# A minibinder for a DNA topoisomerase

The target is an ATP-hydrolyzing DNA topoisomerase from Enhygromyxa salina, possibly a single domain of it: MQWCDYAHHRAAPEVTSFCNLMRTHDGGSHVKGFMRGTRDVLRRTFEVADQDELDELTRGLCAVVSVNLIDPAYGAPTKDLLKNPEAHTLVRRAVIDGLSEALAAQPALFEALTKRLADNADESPD

The starting design is an 83-residue minibinder: DDDDDDDDDVEGVMIYFSFDDDDDDLFLFFKFDVTVDGKTVTVRVIIIFMLLTKDDNEERRERNRKKIFSIMEKELEKMKKKQ

Predicted structure:
């Protein structure tokens, strides 16, 4: 998992996650579902395929993802990593529905993200 | 590849929008109660996007963390009262 080429100089997404009110420090399926759903919406909405463009659209993103599961499954006894596959599906679905609605209901948000892509393409061309 | 979860009804969808014109930040809050194979799964997702018309900096990130954790603490209190 590559995380730090230019990430130290740019505002990478910050995702804090919980399962059953306990911090999942290594994330897991719910975090993966969140990131997948967010990127799916942004890729479709702004018709971008380049990873640099997706990274720019998520610059400054701060999020908390919390799931409550009856039968949590973790990768280790420390409960740092959530493995439940349903958490991925449910969180992804929730993000797709919610973020799509937010973009449709807030033209200013859509325009701001569009401007962000345009500014990124012009970064220091002079 | 599992279509056997057609009984996964998403109920209690709650979407909260907040657009702060001072900071151009967006708050999104989702809450889902979903039943899977007779089990209830609750999903809560709190999202803040920093808006693109302002520079991303550590002060804004810290402010947004405070907002997110404040919302999260309120949700935790509600869950404790339901027990």
């Amino acid at each position: 998992m590559q995380w730090c080429d230019y990430a130290h100089h740019r505002a990478a997404p910050e995702v804090t996650s919980f399962c059953n009110l306990m911090r999942t420090h290594d994330g897991g399926s719910h975090v993966k579902g969140f990131m997948r759903g967010t990127r799916d919406v942004l890729r479709r909405t702004f018709e971008v395929a380049d990873q640099d463009e997706l990274d720019e659209l998520t610059r400054g993103l701060c999020a908390v993802v919390s799931v409550n599961l009856i039968d949590p499954a973790y990768g280790a006894p420390t409960k740092d990593l959530l493995k439940n596959p349903e958490a991925h599906t449910l969180v992804r679905r929730a993000v797709i529905d919610g973020l799509s609605e937010a973009l449709a209901a807030q033209p200013a948000l859509f325009e701001a993200l569009t401007k962000r892509l345009a500014d990124n393409a012009d970064e220091s061309p002079d | 590849d599992d279509d056997d979860d057609d009984d996964d009804d998403v109920e209690g969808v709650m979407i909260y929008f907040s657009f702060d014109d001072d900071d151009d930040d967006l708050f999104l809050f989702f809450k889902f109660d979903v039943t899977v194979d007779g089990k209830t799964v609750t999903v809560r997702v709190i999202i803040i996007f920093m808006l693109l018309t302002k520079d991303d900096n550590e002060e804004r990130r810290e402010r947004n963390r405070k907002k997110i954790f404040s919302i999260m603490e309120k949700e935790l209190e509600k869950m404790k009262k339901k027990q």

The site combines a target strand, around Cys62 to Asn68, with neighboring helices. Strand 3 of the binder pairs with that strand through backbone hydrogen bonds. Strands 1 and 2 lie against the helical surface from Ala94 to Leu109, while the binder's helix covers target residues such as Thr16, Phe18 and Val64. All structures and binding effects here are model predictions, and experiments might show otherwise.

## The binder's sheet

In trial 1, I48D is predicted to be detrimental to binding. The backbone of binder Ile48 hydrogen-bonds to target Cys62, but with Asp the complex has no reliable pose. Aspartate favors strands poorly and is costly to bury, and either property could disturb the pairing.

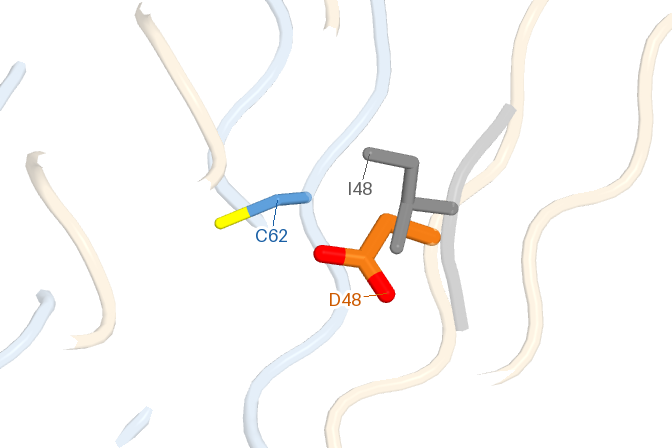
I48D beside target Cys62, with the old side chain gray, the new one orange and target residues blue. The close-ups each come from a single predicted structure, whose polar contacts are dashed; only those that persist from model to model count as bonds in the text.

For trial 2, L26Q/R44K/F49W, predicted binding stays about level with the best design so far. Binder Gln26 gives up the leucine's contact with target Leu109, while Lys44 keeps the backbone bond to Ser66. Trp49 retains the phenylalanine's packing on target Leu61 and Leu99, reaches Leu42 and Leu113, and bonds to the backbone of Leu57. Gains and losses may cancel, and the starting design stays.

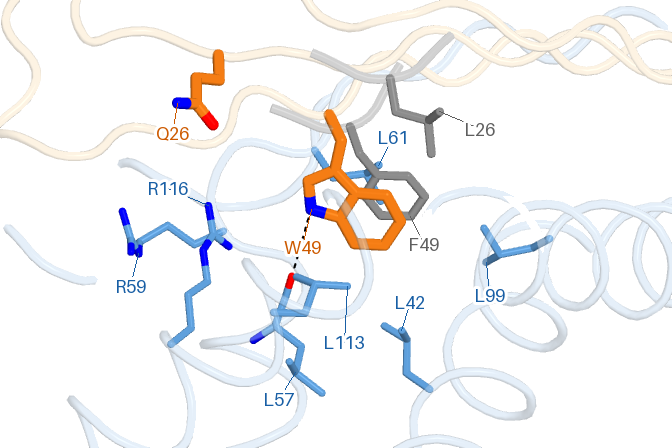
F49W and L26Q, with target residues including Leu42, Leu57, Leu61, Leu99 and Leu113.

The predicted effect of F17I in trial 3 is neutral. Binder Phe17, in strand 1, only grazes target Gln106, and Ile makes no persistent contact. There appears to be little to lose here in this pose, and the mutation is not kept.

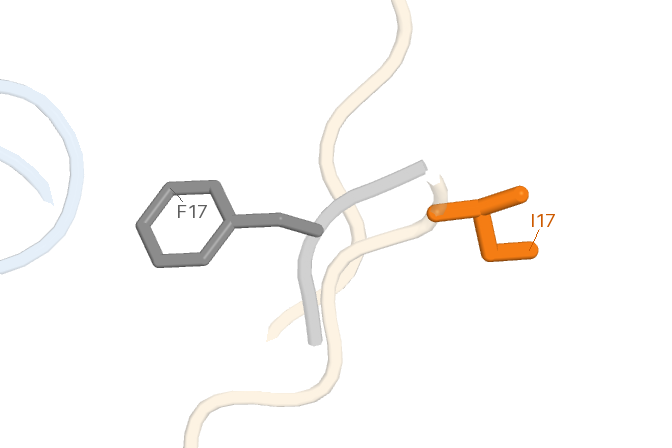
F17I, with the old binder laid onto the new pose and no target residue near enough to draw.

In trial 4, V45N/R61S/M79Y weakens predicted binding. Beforehand, binder Val45 packs against target Val91, Arg61 brushes Ala12 and Gly60, and Met79 rests on Leu21. Afterward, no pose can be assigned with confidence. A polar Asn among hydrophobic side chains is a plausible cause, though the helix mutations may contribute.

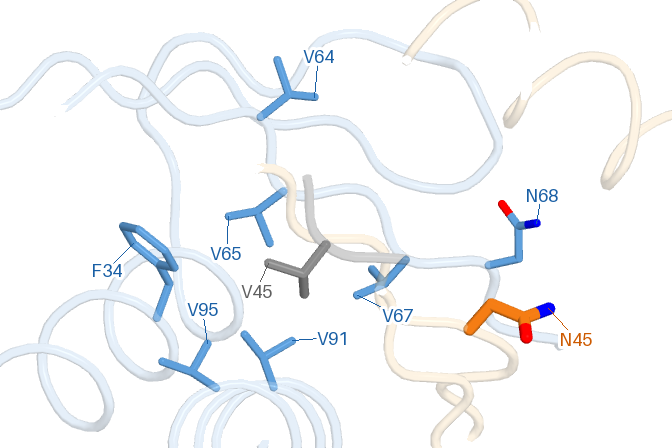
V45N laid onto the earlier pose, near target residues including Phe34, Val65, Val91 and Val95.

## Around the strand pairing

Applied in trial 5, T53V is predicted to benefit binding. Binder Thr53, in the loop after strand 3, hardly reaches target Ala112. Val packs against it, and its backbone hydrogen-bonds to target Arg116. Replacing a hydroxyl with a methyl preserves the branched shape and probably suits this nonpolar patch better. Binder Phe19 also gains contact with target Leu109, and Arg44 a backbone bond to Asn68. T53V is carried forward.

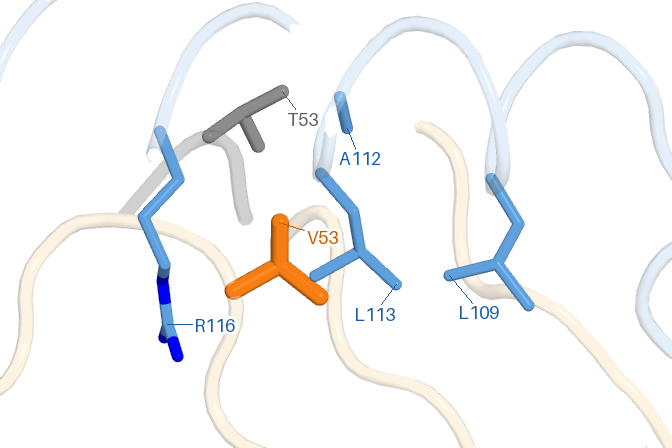
T53V near target Leu109, Ala112, Leu113 and Arg116, with the old binder laid onto the new pose.

With T42K/M72F in trial 6, predicted binding improves on the best design so far. Binder Thr42 only skims target Asn68 to Ile70, whereas Lys packs on Ile70, presumably through its long aliphatic stem. In the binder's helix, Phe72 keeps the methionine's contacts with target Phe18 and Val64 and adds Ser66. A flat ring may cover this face of the sheet more fully. Both mutations are kept, although their contributions cannot be separated.

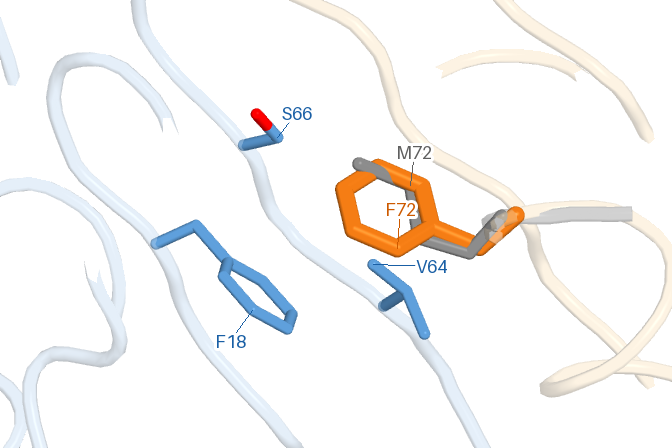
M72F with target Phe18, Val64 and Ser66.

The predicted effect of I48Y/R61Q in trial 7 is strongly negative. Binder Tyr48 preserves the backbone bond to target Val64 and also packs against it, while Gln61, like Arg, sits only loosely near target Ala11 and Gly60. Farther away, binder Phe17, Phe19 and Leu28 lose contacts with target Ala105, Leu109 and Leu99, respectively. The sheet may sit less well on the helices, but neither mutation can be singled out.

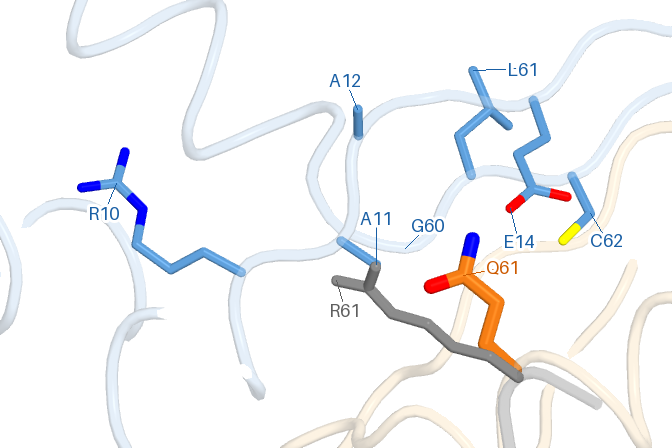
R61Q near target residues including Ala11, Glu14, Gly60 and Cys62.

In trial 8, F30I/I46V/E62R improves predicted binding. In binder strand 2, Ile30 trades the phenylalanine's contact with target Val95 for Ala94 and stays on Gly98. Val46 keeps the backbone bond to target Ser66, and binder residue 62 has no lasting contact as either Glu or Arg. Binder Ile15, Phe19 and Leu28 gain contacts with target Asp97, Gln106 and Gly98, respectively, so smaller side chains may let the sheet settle against the helix. No single mutation earns the credit, and all three are carried forward.

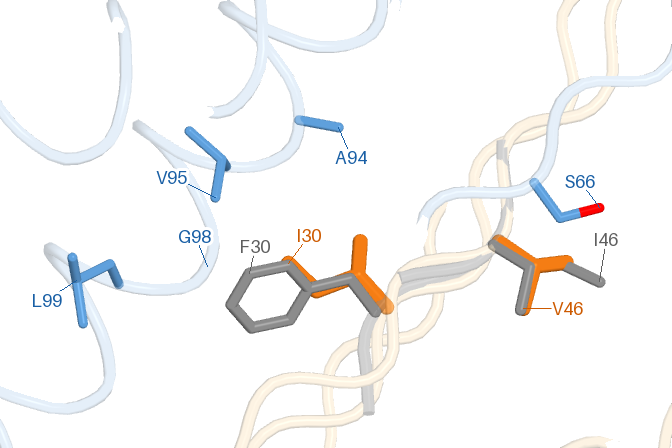
F30I and I46V with target Ser66, Ala94, Val95, Gly98 and Leu99.

## Strand 3 and its neighbors

Applied in trial 9, L26V/I48Y/F69L is predicted to be detrimental. The shorter binder Val26 loses target Leu109, and Tyr48 bonds to the backbone of Cys62 instead of Val64. Binder Leu69 keeps target Thr16 and adds Phe18 and Val64. The whole pose shifts, and binder Phe17 leaves target Glu101 and Ala105. The changed bonding partner suggests that the paired strands have slipped.

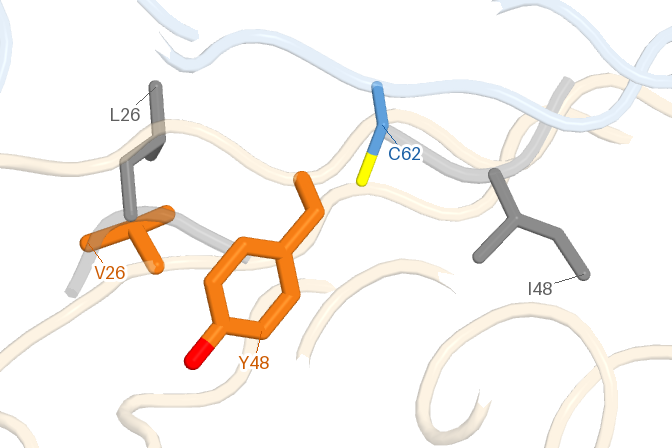
I48Y and L26V with target Cys62, the old binder laid onto the new pose.

With M50P/S70K in trial 10, predicted binding deteriorates sharply. Binder Met50 pairs with the backbone of target Cys62. Pro instead lies against Gly60 and bonds through its backbone to Arg116, in a displaced pose that costs binder Phe19 its contacts with Gln106 and Leu109. Binder residue 70 has no stable contact before or after. Proline, which lacks the amide hydrogen used in strand pairing, is the likelier cause.

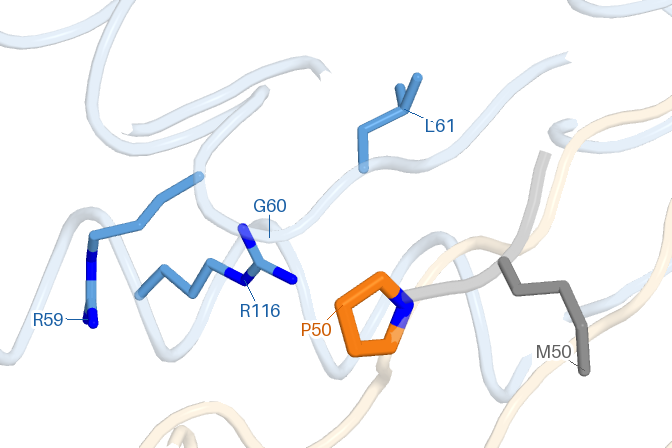
M50P near target Arg59, Gly60, Leu61 and Arg116, with the old binder laid onto the new pose.

The predicted effect of I48Y alone, in trial 11, is negative. Binder Tyr48 keeps the backbone bond to target Val64 and adds packing there, and further contacts appear elsewhere, so the contacts do not explain the decline. Since Asp also fares worse, the position may need a compact, branched, nonpolar side chain.

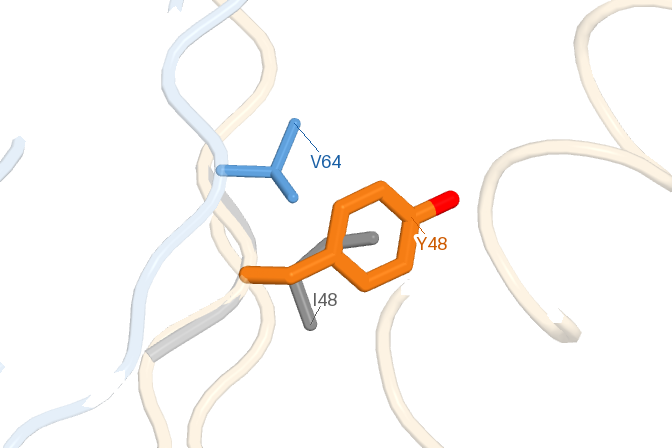
I48Y beside target Val64.

In trial 12, F49M/R61Q weakens predicted binding. Binder Phe49 fills a pocket formed by target Phe34, Thr38, Leu61 and Leu99. Met reaches Ala63 but lets go of Thr38 and Leu99, and nearby binder Leu51, Leu52 and Val53 also lose contacts. Binder Gln61 exchanges packing on target Ala11 for backbone bonds to Ala12 and Leu61 and packing on Glu14, Gly60 and Cys62. A less well filled pocket may outweigh those gains, though neither mutation is tested alone.

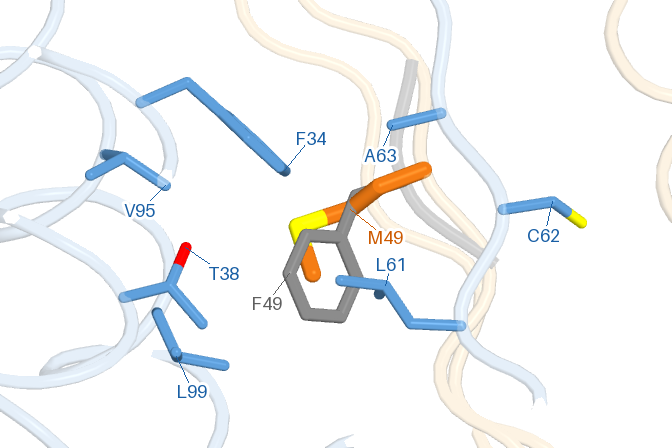
F49M among target residues including Phe34, Thr38, Leu61, Ala63 and Leu99.

## The loops and the paired edge

Applied in trial 13, V10I/D56L is predicted to be neutral for binding. Binder residue 10 makes no regular contact in either form. Leu56 still packs on target Arg59 but cannot form the aspartate's salt bridge, while binder Arg61 gains one with target Glu14. The Arg59 bridge seems dispensable or compensated, and neither mutation is kept.

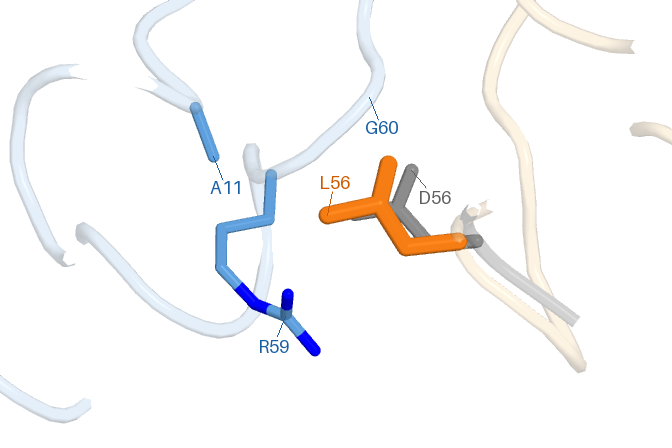
D56L near target Ala11, Arg59 and Gly60.

With R44F in trial 14, predicted binding falls far below the best design so far. Binder Arg44 pairs with the backbone of target Asn68, whereas Phe pairs with Ser66 and packs against it. Binder Lys42 and Val43 lose target Ile70 and Leu69, respectively. A rigid ring seems to hold this end of the strand in place less well than a long, flexible, charged side chain.

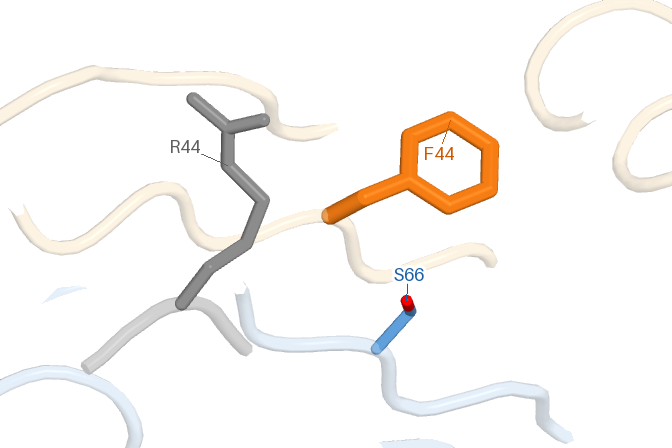
R44F beside target Ser66, with the old binder laid onto the new pose.

The predicted effect of R44T/L52E/F69Y in trial 15 is negative. Binder Thr44 also switches from target Asn68 to Ser66, and the pose moves. Glu52 loses the leucine's packing and backbone pairing with target Gly60, along with its bond to Arg116. Tyr69 stays on target Thr16. Disturbing both ends of strand 3 probably accounts for the loss, though each mutation's share is unknown.

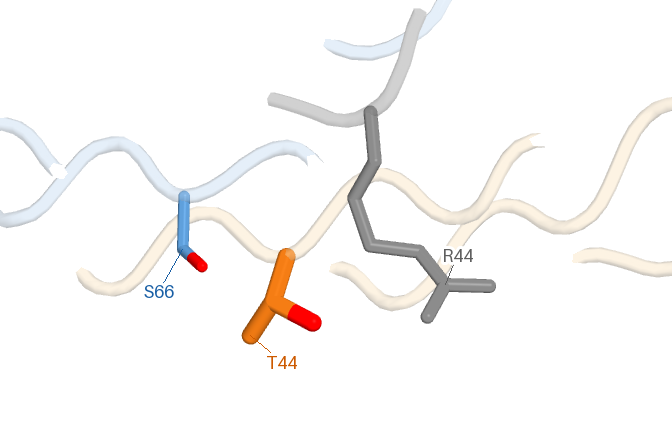
R44T beside target Ser66, with the old binder laid onto the new pose.

In trial 16, T40P/I48Y greatly weakens predicted binding. Binder Pro40 gains a contact with target Ile70 that Thr lacks, but Lys42 loses its own. The backbone partner of binder residue 48 changes from target Val64 to Cys62, and Phe49 loses Thr38. The drop exceeds that of I48Y alone, suggesting that proline adds to the cost in this combination.

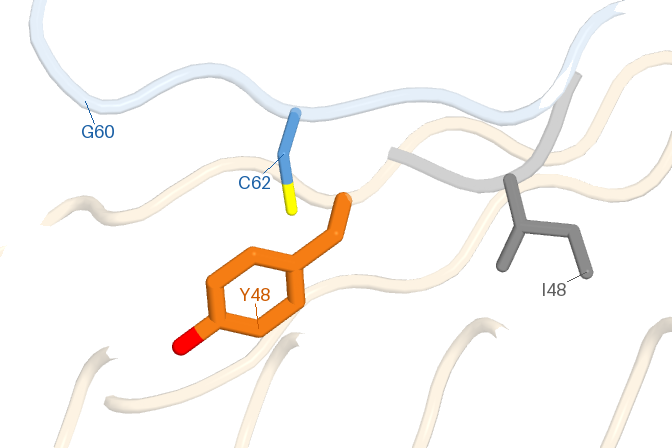
I48Y near target Gly60 and Cys62, with the old binder laid onto the new pose.

Applied in trial 17, V41I/M50P is predicted to be highly detrimental. Binder Ile41 packs on target Leu69 and Leu90, whereas Val only grazes Ile70. Pro50 again gives up pairing with target Cys62 for contacts with Gly60 and Arg116, the pose shifts, and binder Phe19 loses Gln106 and Leu109. The same pattern with a different accompanying mutation strengthens the inference that proline is responsible.

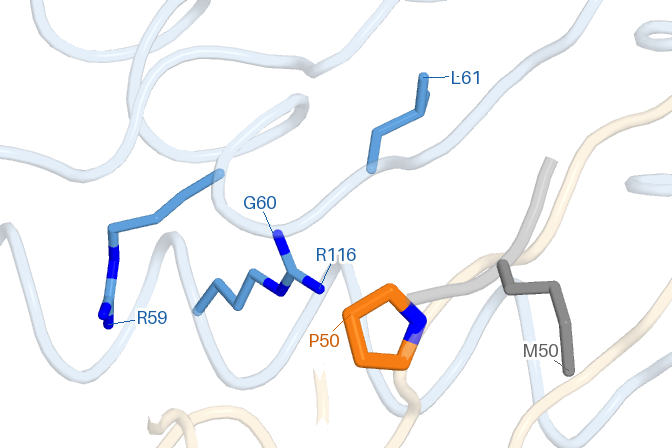
M50P with target Arg59, Gly60, Leu61 and Arg116, the old binder laid onto the new pose.

## The whole interface

The best design overall comes from trial 8 and carries F30I/T42K/I46V/T53V/E62R/M72F. It is predicted to bind far better than the start, with a confidently modelled interface.

Its sequence is: DDDDDDDDDVEGVMIYFSFDDDDDDLFLFIKFDVTVDGKTVKVRVVIIFMLLVKDDNEERRRRNRKKIFSIFEKELEKMKKKQ

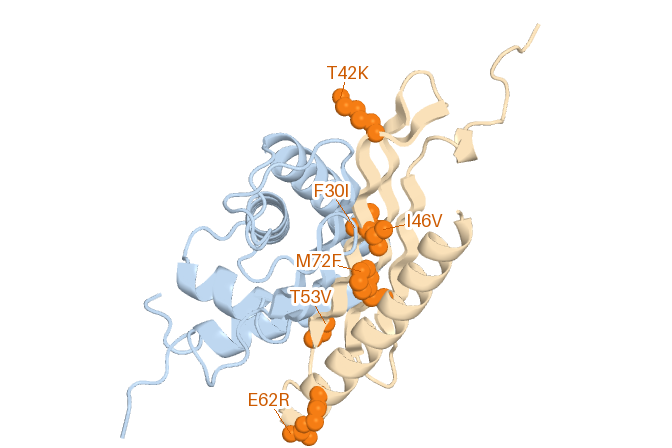
The final complex, with the target pale blue, the binder pale orange and side chains that differ from the start as orange spheres.

The predictions favor an unbroken binder strand in which residues 44, 46, 48, 50 and 52 pair with target Asn68, Ser66, Val64, Cys62 and Gly60, respectively. Side chains matter even at these backbone contacts: Ile is preferred at 48, and Arg at 44, where Lys appears tolerated. Between them, hydrophobic binder Val43, Val45, Ile47 and Phe49 face the target's helices. Position 49 seems to suit a large aromatic residue.

Around this core, the clearest single gain is a small nonpolar Val at binder position 53, against target Leu109, Ala112 and Leu113. Binder Phe72 over target Phe18 and Val64, Lys42 on Ile70, and Ile30 on Ala94 and Gly98 are favored as parts of combinations. Binder Phe19 and Leu26 cover target Leu109, and Arg65 keeps its salt bridge with Glu14.

The predictions disfavor Asp or Tyr at binder position 48 and Phe at 44. With less certainty, because they come from combined mutations, they also disfavor proline in strand 3, Asn at 45, Met at 49 and Glu at 52. Added local contacts do not by themselves improve predicted binding, and the favored designs keep the strands in register and the sheet seated on the target's helices.